Antibody Fv design against a Rhodohalobacter plasmid stabilization protein

The target is a plasmid stabilization protein from Rhodohalobacter, and the binder is an antibody Fv made of a heavy-chain and a light-chain variable domain.

Target sequence: MASREVIWTKTAAKQRRFILKYWVEKTGSSDFSLSLLYESEERIDQLLSHPYSGQKADYPDTRVLSLGHFSIFYKIIKNNIVITAFWDNRQDPKKLIKELRKEE

Starting design: VH: EVQLLESGGGLVQPGGSLRLTCATSGFTLSTSVLSWVRQAPGKGLEWVSSYWGSLDSAYYADSVKGRFTISRDNSKSTLSLHMNSLRAEDSALYFCAKGELRKGESPPFDSWGQGTLVTVSS VL: DIQMTQSPSTLSASVGDRVTITCRASQSISNHLAWYQQKPGKAPKLLIYTASNLQSGVPSRFSGSGSGTEFTLTISSLQPDDFATYYCQHMDILSATFGQGTKVEIK

The predicted pose of the binder on its target:
């Protein structure tokens, strides 16, 4: 029986790492970044059992999880969860569409 | 059962290179933080490098940046430390250590290997 | 670049004594601090995580307290097995730092 996996695109992984680093540097503390990392892993892990639990996004074949001011965009490809963006919702929506196209 | 087994230590000349390997088993690699920590004879613990599985990212102490590279081979469940431009002050027992991402915590190093000895000497 | 300073560097004590070791961070680290015990020729062993949480299998005579910049490891009644070197450690996503260690010796 093949298990479902989580696959991070290079774009999405880079986006999350940048956000975590930014907040460590801005606050001088790892509190927020560790919380965000843990919460993002917990929410994504729930997709292994409930892959369609994210809302449908305004982008084809893409679903979204909300996490505070952040959104986690993903697709379901061959039973796998493919994380396509990790996004700060306060950024320009046109930049989001550009980033999602990179992962097609 | 969690297991960490270091190998690859030895005697090397200044300016030389060495590759340390940590064989891992008994835990989930994707949520783990794997680290190298060294201890010079008679001295305290010094963090060298960490690899964060969930981030696919490596981080280094300033004393080793540019000279050491940490990497993980998912297919073999091994962590490696490639050490270049070795100096006398790099002589130490090198431990592999594991932490696990937990809610509200920096990952403590809850499991350790026995260490592999590196001696840099003319 | 957070510095961790332990005191004292060496401590002489007798079995039954209450032992206190302090660790000071150069800037606030909230509660992101762990304590380790190391005996000669052995790997370190985790005692306390998140400043005050006792690791599974560690005797209840060990306790940790503090937040921000000042942290304390306490051994309420020292036992023969407790003669060792103790390290505090802070870790964030970018780096980790150990204190210089406190050696607890038999008086």

The site is mostly helical. One stretch of the target contributes A13, R16, R17, L20, K21 and V24, and a loop through G28 and S29 leads into another bearing S30, D31, S33, L34, L37, Y38 and E41. W8 joins them from a strand. Numbering is sequential along each chain, and binder residues are labelled heavy-chain or light-chain. Every structure here, like every gain, loss or tie in binding, is a computational estimate rather than a measurement.

In the starting design, CDR-H2 sets heavy-chain W52 against target L34 and L37, and heavy-chain L55 against target R17, L20 and L37. The backbones of heavy-chain S54 and L55 hydrogen-bond to target R16 and R17 respectively, and heavy-chain S57 also bonds to target R17. From CDR-H3, heavy-chain L101 and K103 meet target Y38. Light-chain I93 and L94 cover the patch around target L20 and V24, while light-chain S30 and H32 hydrogen-bond to target D31. Each variant is built on and compared with the best design so far, called the working design.

Scoring heavy-chain K103W/S106W suggests much poorer predicted binding to the target. Before the change, the lysine lies against target Y38 and the serine grazes target L34. With two tryptophans in CDR-H3, the Fv can no longer be placed reliably. Excess bulk is a reasonable guess, but there are no trustworthy new contacts to check it against.

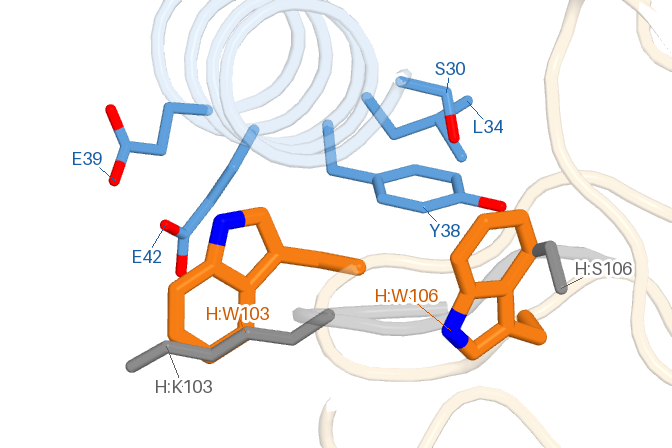
Heavy-chain K103W/S106W, with old side chains in gray, new ones in orange, and target residues including L34, Y38 and E39 in blue. Here and below, any dashes link polar atoms that lie close in one sampled model; the discussion ignores those that don't recur across predictions.

As a result of heavy-chain L55F with light-chain D92S, predicted affinity toward the target drops. The phenylalanine in CDR-H2 keeps the leucine's backbone hydrogen bond and its contacts with target R17, L20 and L37. In CDR-L3, the aspartate brushes target V24 and S30, and the serine only the latter. Such small differences do not explain the decline or show which substitution causes it.

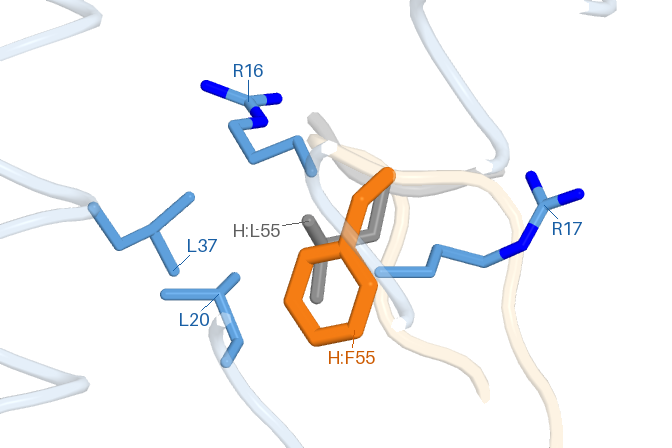
Heavy-chain L55F among target R16, R17, L20 and L37.

The modelled interface after heavy-chain L55M/L101H is plausibly far less stable. Both leucines originally touch target L37, the first also reaching target R17 and L20 and the second target Y38. The variant has no dependable binding geometry. A flexible methionine and a polar histidine may cover this nonpolar surface poorly, though their effects cannot be separated.

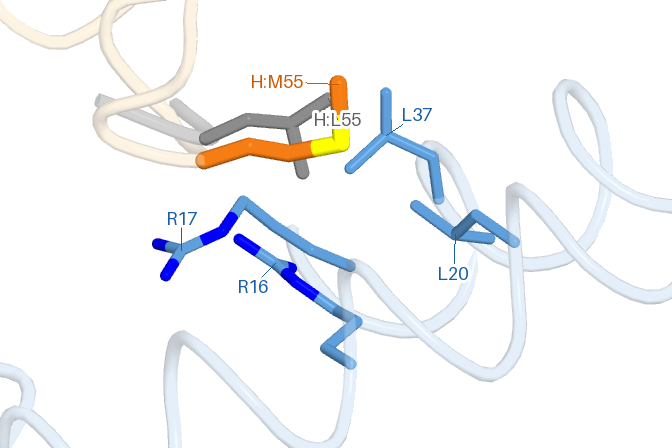
Heavy-chain L55M with target R16, R17, L20 and L37.

Binding after heavy-chain S54W/S106V is predicted to be weaker. Heavy-chain S54 rests against target E41 while its backbone bonds to target R16, and heavy-chain S106 only skims target L34. No convincing complex emerges once both are replaced. A large indole may be ill suited to a spot beside two charged residues, but the valine could also contribute.

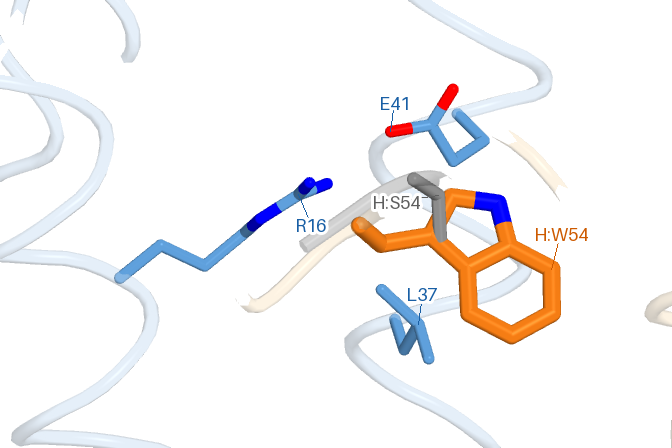
Heavy-chain S54W near target R16, L37 and E41.

In simulations of the complex, the heavy-chain R102F/S106G variant is predicted to bind less favorably than the working design. The original CDR-H3 residues make only glancing contact, the arginine with target Y38 and the serine with target L34, yet the variant's placement is uncertain. Direct contacts offer little explanation, although glycine might loosen the loop. The starting sequence remains the working design.

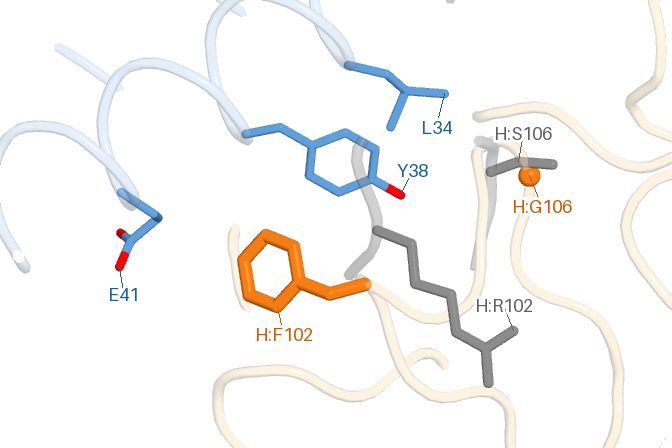
Heavy-chain R102F/S106G with target L34, Y38 and E41.

Scoring light-chain L94F suggests better predicted binding to the target. This CDR-L3 position lies against target K21 and V24 both before and after the substitution. The partners are the same, so the likely benefit is that a broad ring covers the valine and the lysine's hydrocarbon stem more fully than leucine does. Light-chain F94 enters the working design.

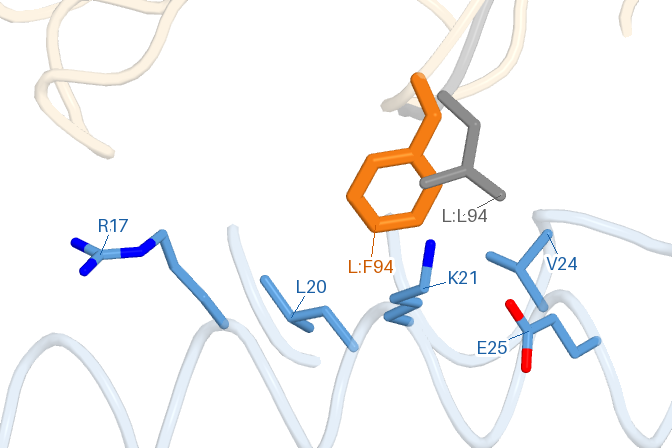
Light-chain L94F beside target residues including L20, K21 and V24.

With heavy-chain E105F and light-chain I93H, computed affinity toward the target falls. The heavy-chain position grazes target L34 either way. The CDR-L3 isoleucine, however, nestles against target L20, S33 and L34, whereas histidine meets target V24 instead, and light-chain F94 loses target K21. Heavy-chain L101 gains contact with target E41, and light-chain D92 forms hydrogen bonds to target S30. These additions apparently fail to make up for leaving the hydrophobic patch, and the pair is dropped.

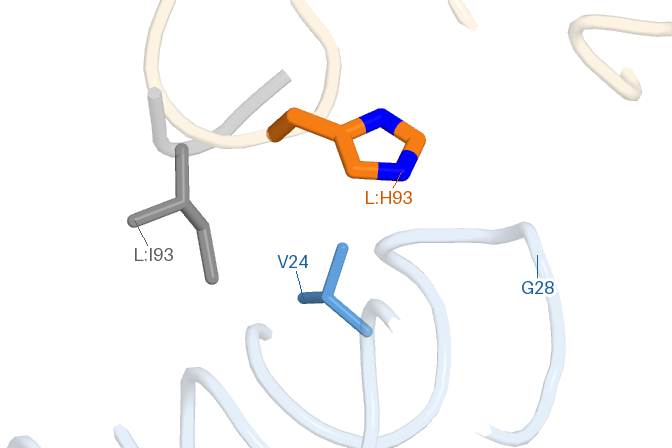
Light-chain I93H near target V24 and G28, with the old binder laid onto the new pose.

The predicted interface after heavy-chain D56F/S57A is plausibly more stable. The aspartate has no persistent partner, while the phenylalanine reaches target W8 and extends the CDR-H2 footprint onto the strand. In the working design's model the serine only brushes target R17, as does the alanine. Elsewhere, light-chain H32 loses its packing against target D31. The new aromatic contact is an appealing explanation, but neither substitution is tested alone. Both are carried forward.

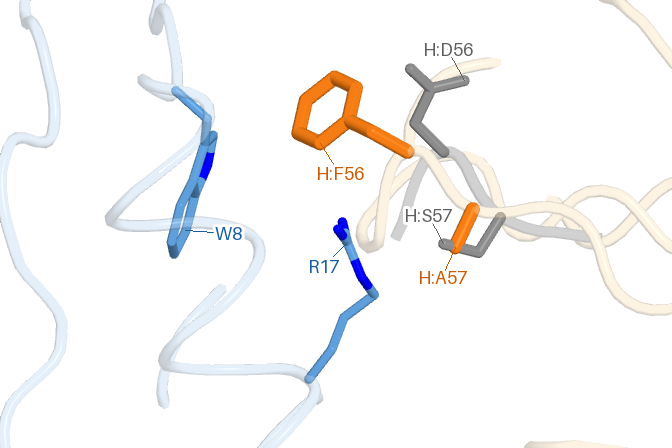
Heavy-chain D56F/S57A with target W8 and R17.

Binding after light-chain S30G is expected to be about the same. Although this CDR-L1 serine bonds to target D31 in the starting model, here it only skims target S29 and D31, and glycine makes no lasting contact. The side chain seems to contribute little. The working design keeps the serine.

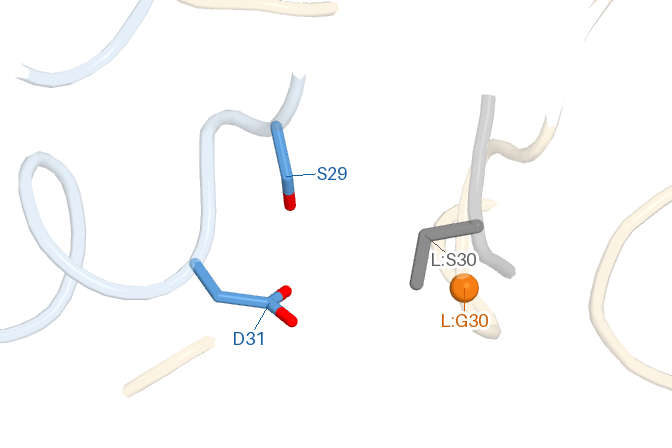
Light-chain S30G beside target S29 and D31.

In the simulated complex, the variant with heavy-chain L55F alone is predicted to bind far less favorably than the working design. The ring again retains target R17, L20 and L37 and the backbone hydrogen bond. However, heavy-chain S54 loses contact with target E41, and light-chain I93 with target L20. This suggests that the larger side chain holds its place at its neighbors' expense, and that it also contributes to the decline when paired with light-chain D92S.

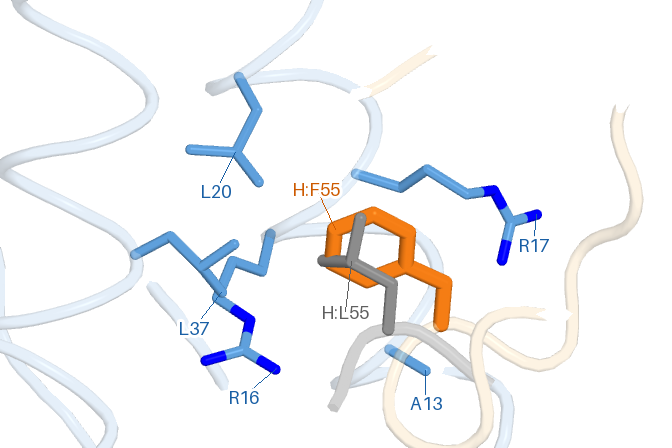
Heavy-chain L55F among target A13, R16, R17, L20 and L37.

As a result of heavy-chain L101R with light-chain I93T, a great deal of predicted affinity is lost. The leucine originally covers target L37 and Y38, and the isoleucine target L20, S33 and L34. With a charged residue and a small polar one in their places, no reliable arrangement is found. Reduced hydrophobic contact is a likely cause, though the share of each substitution is unknown.

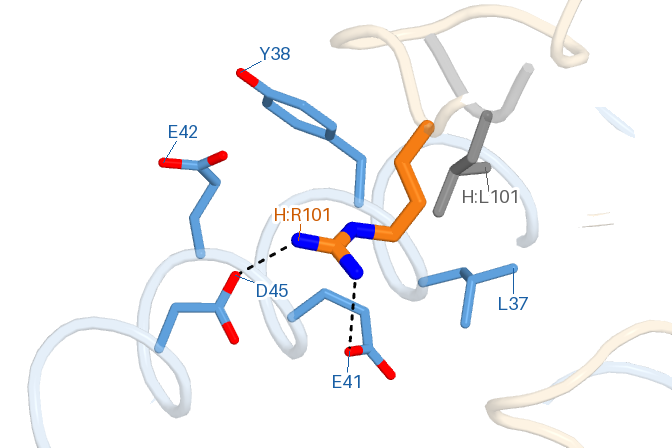
Heavy-chain L101R with target residues including L37, Y38 and E41.

After heavy-chain R102S with light-chain H32Y, the modelled interface is plausibly less stable. The heavy-chain position stays in faint contact with target Y38. In CDR-L1, tyrosine preserves the histidine's hydrogen bond to target D31 and its contact with target L34, and adds packing against target S30 and D31. Heavy-chain L101 also picks up target E41. The contacts grow, so they do not account for the setback, and neither substitution is kept.

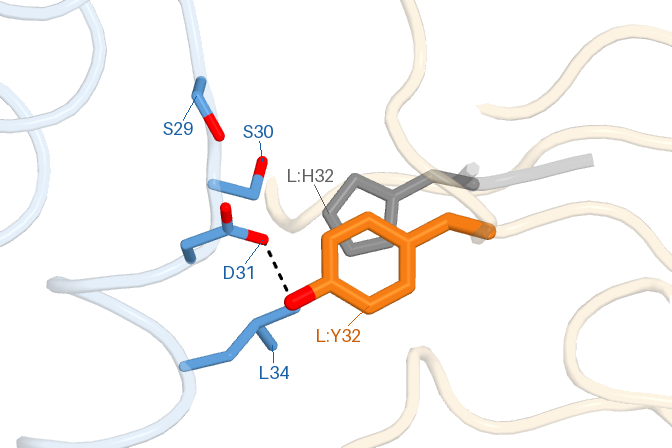
Light-chain H32Y with target S29, S30, D31 and L34.

Binding after heavy-chain S54N/E105Q is predicted to be stronger. Asparagine keeps the serine's backbone bond to target R16 and its packing against target E41, and adds a hydrogen bond to that glutamate, a natural partner for an amide. Glutamine grazes target L34 just as its predecessor does, but removes a negative charge from CDR-H3. Either change could help, and both join the working design.

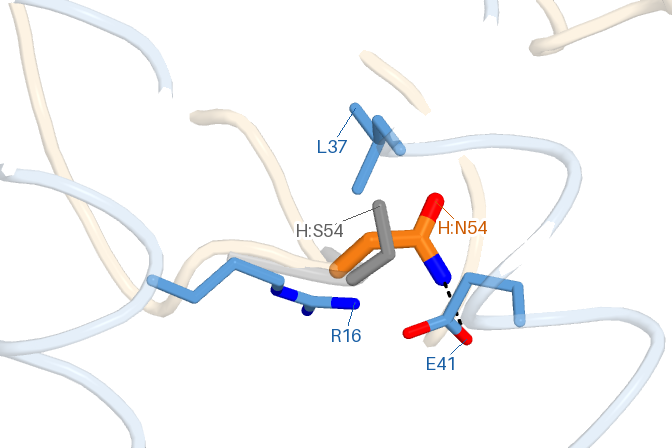
Heavy-chain S54N near target R16, L37 and E41.

In simulations with the target, the heavy-chain L55N variant is predicted to bind much less favorably than the working design. Asparagine holds on to target R17 but gives up target L20 and L37, and heavy-chain N54 loses its hydrogen bond to target E41. A new salt bridge from heavy-chain K103 to target E39 does not compensate. Taken with the phenylalanine result, this implies that the position needs both leucine's nonpolar character and its shape.

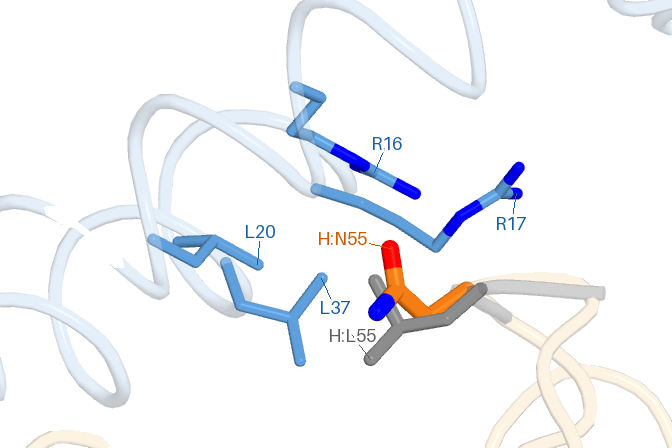
Heavy-chain L55N with target R16, R17, L20 and L37.

Scoring heavy-chain L29F suggests essentially unchanged predicted binding to the target. Neither side chain at this CDR-H1 position makes sustained contact with it. The hydrogen bond from heavy-chain N54 to target E41 disappears here too, without evident cost, which cautions against crediting that bond alone for the earlier gain. The leucine is retained.

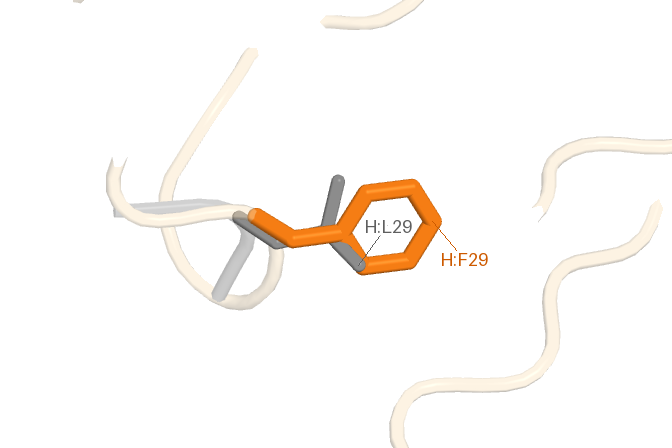
Heavy-chain L29F, with no target residue close enough to be drawn.

The best design overall combines heavy-chain S54N/D56F/S57A/E105Q with light-chain L94F. It is predicted to bind far better than the starting design, with moderate confidence in the modelled interface.

Final design: VH: EVQLLESGGGLVQPGGSLRLTCATSGFTLSTSVLSWVRQAPGKGLEWVSSYWGNLFAAYYADSVKGRFTISRDNSKSTLSLHMNSLRAEDSALYFCAKGELRKGQSPPFDSWGQGTLVTVSS VL: DIQMTQSPSTLSASVGDRVTITCRASQSISNHLAWYQQKPGKAPKLLIYTASNLQSGVPSRFSGSGSGTEFTLTISSLQPDDFATYYCQHMDIFSATFGQGTKVEIK

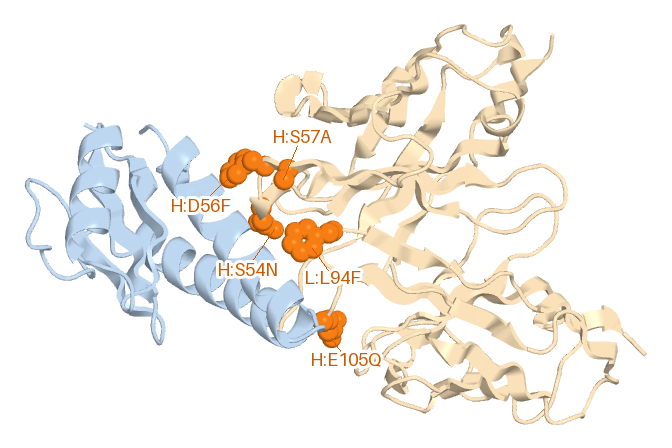
The whole final complex, with the target in pale blue, the binder in pale orange, and side chains that differ from the start as orange spheres.

The predictions favor a binder that covers target L20, L34, L37 and Y38 with well-fitted nonpolar side chains. Heavy-chain L55 is the best-supported requirement, faring much better than either a ring or an amide. Heavy-chain L101 and light-chain I93 also appear best left aliphatic, on evidence from paired substitutions, while heavy-chain W52 shares this core but is untested. At the margins, the models favor phenylalanine at light-chain 94, over target K21 and V24, and at heavy-chain 56, against target W8, the latter together with heavy-chain A57.

Near the target's charged residues, the favored design keeps the CDR-H2 backbone bonds to target R16 and R17, places light-chain H32 at target D31, and offers target E41 a small amide in heavy-chain N54, accompanied by heavy-chain Q105. The predictions argue against polar or oversized residues in the core, and every variant adding a large aromatic to CDR-H3 fares worse, though always alongside another substitution. New contacts appear to pay only when the existing hydrophobic packing stays intact, and even then they guarantee no predicted gain.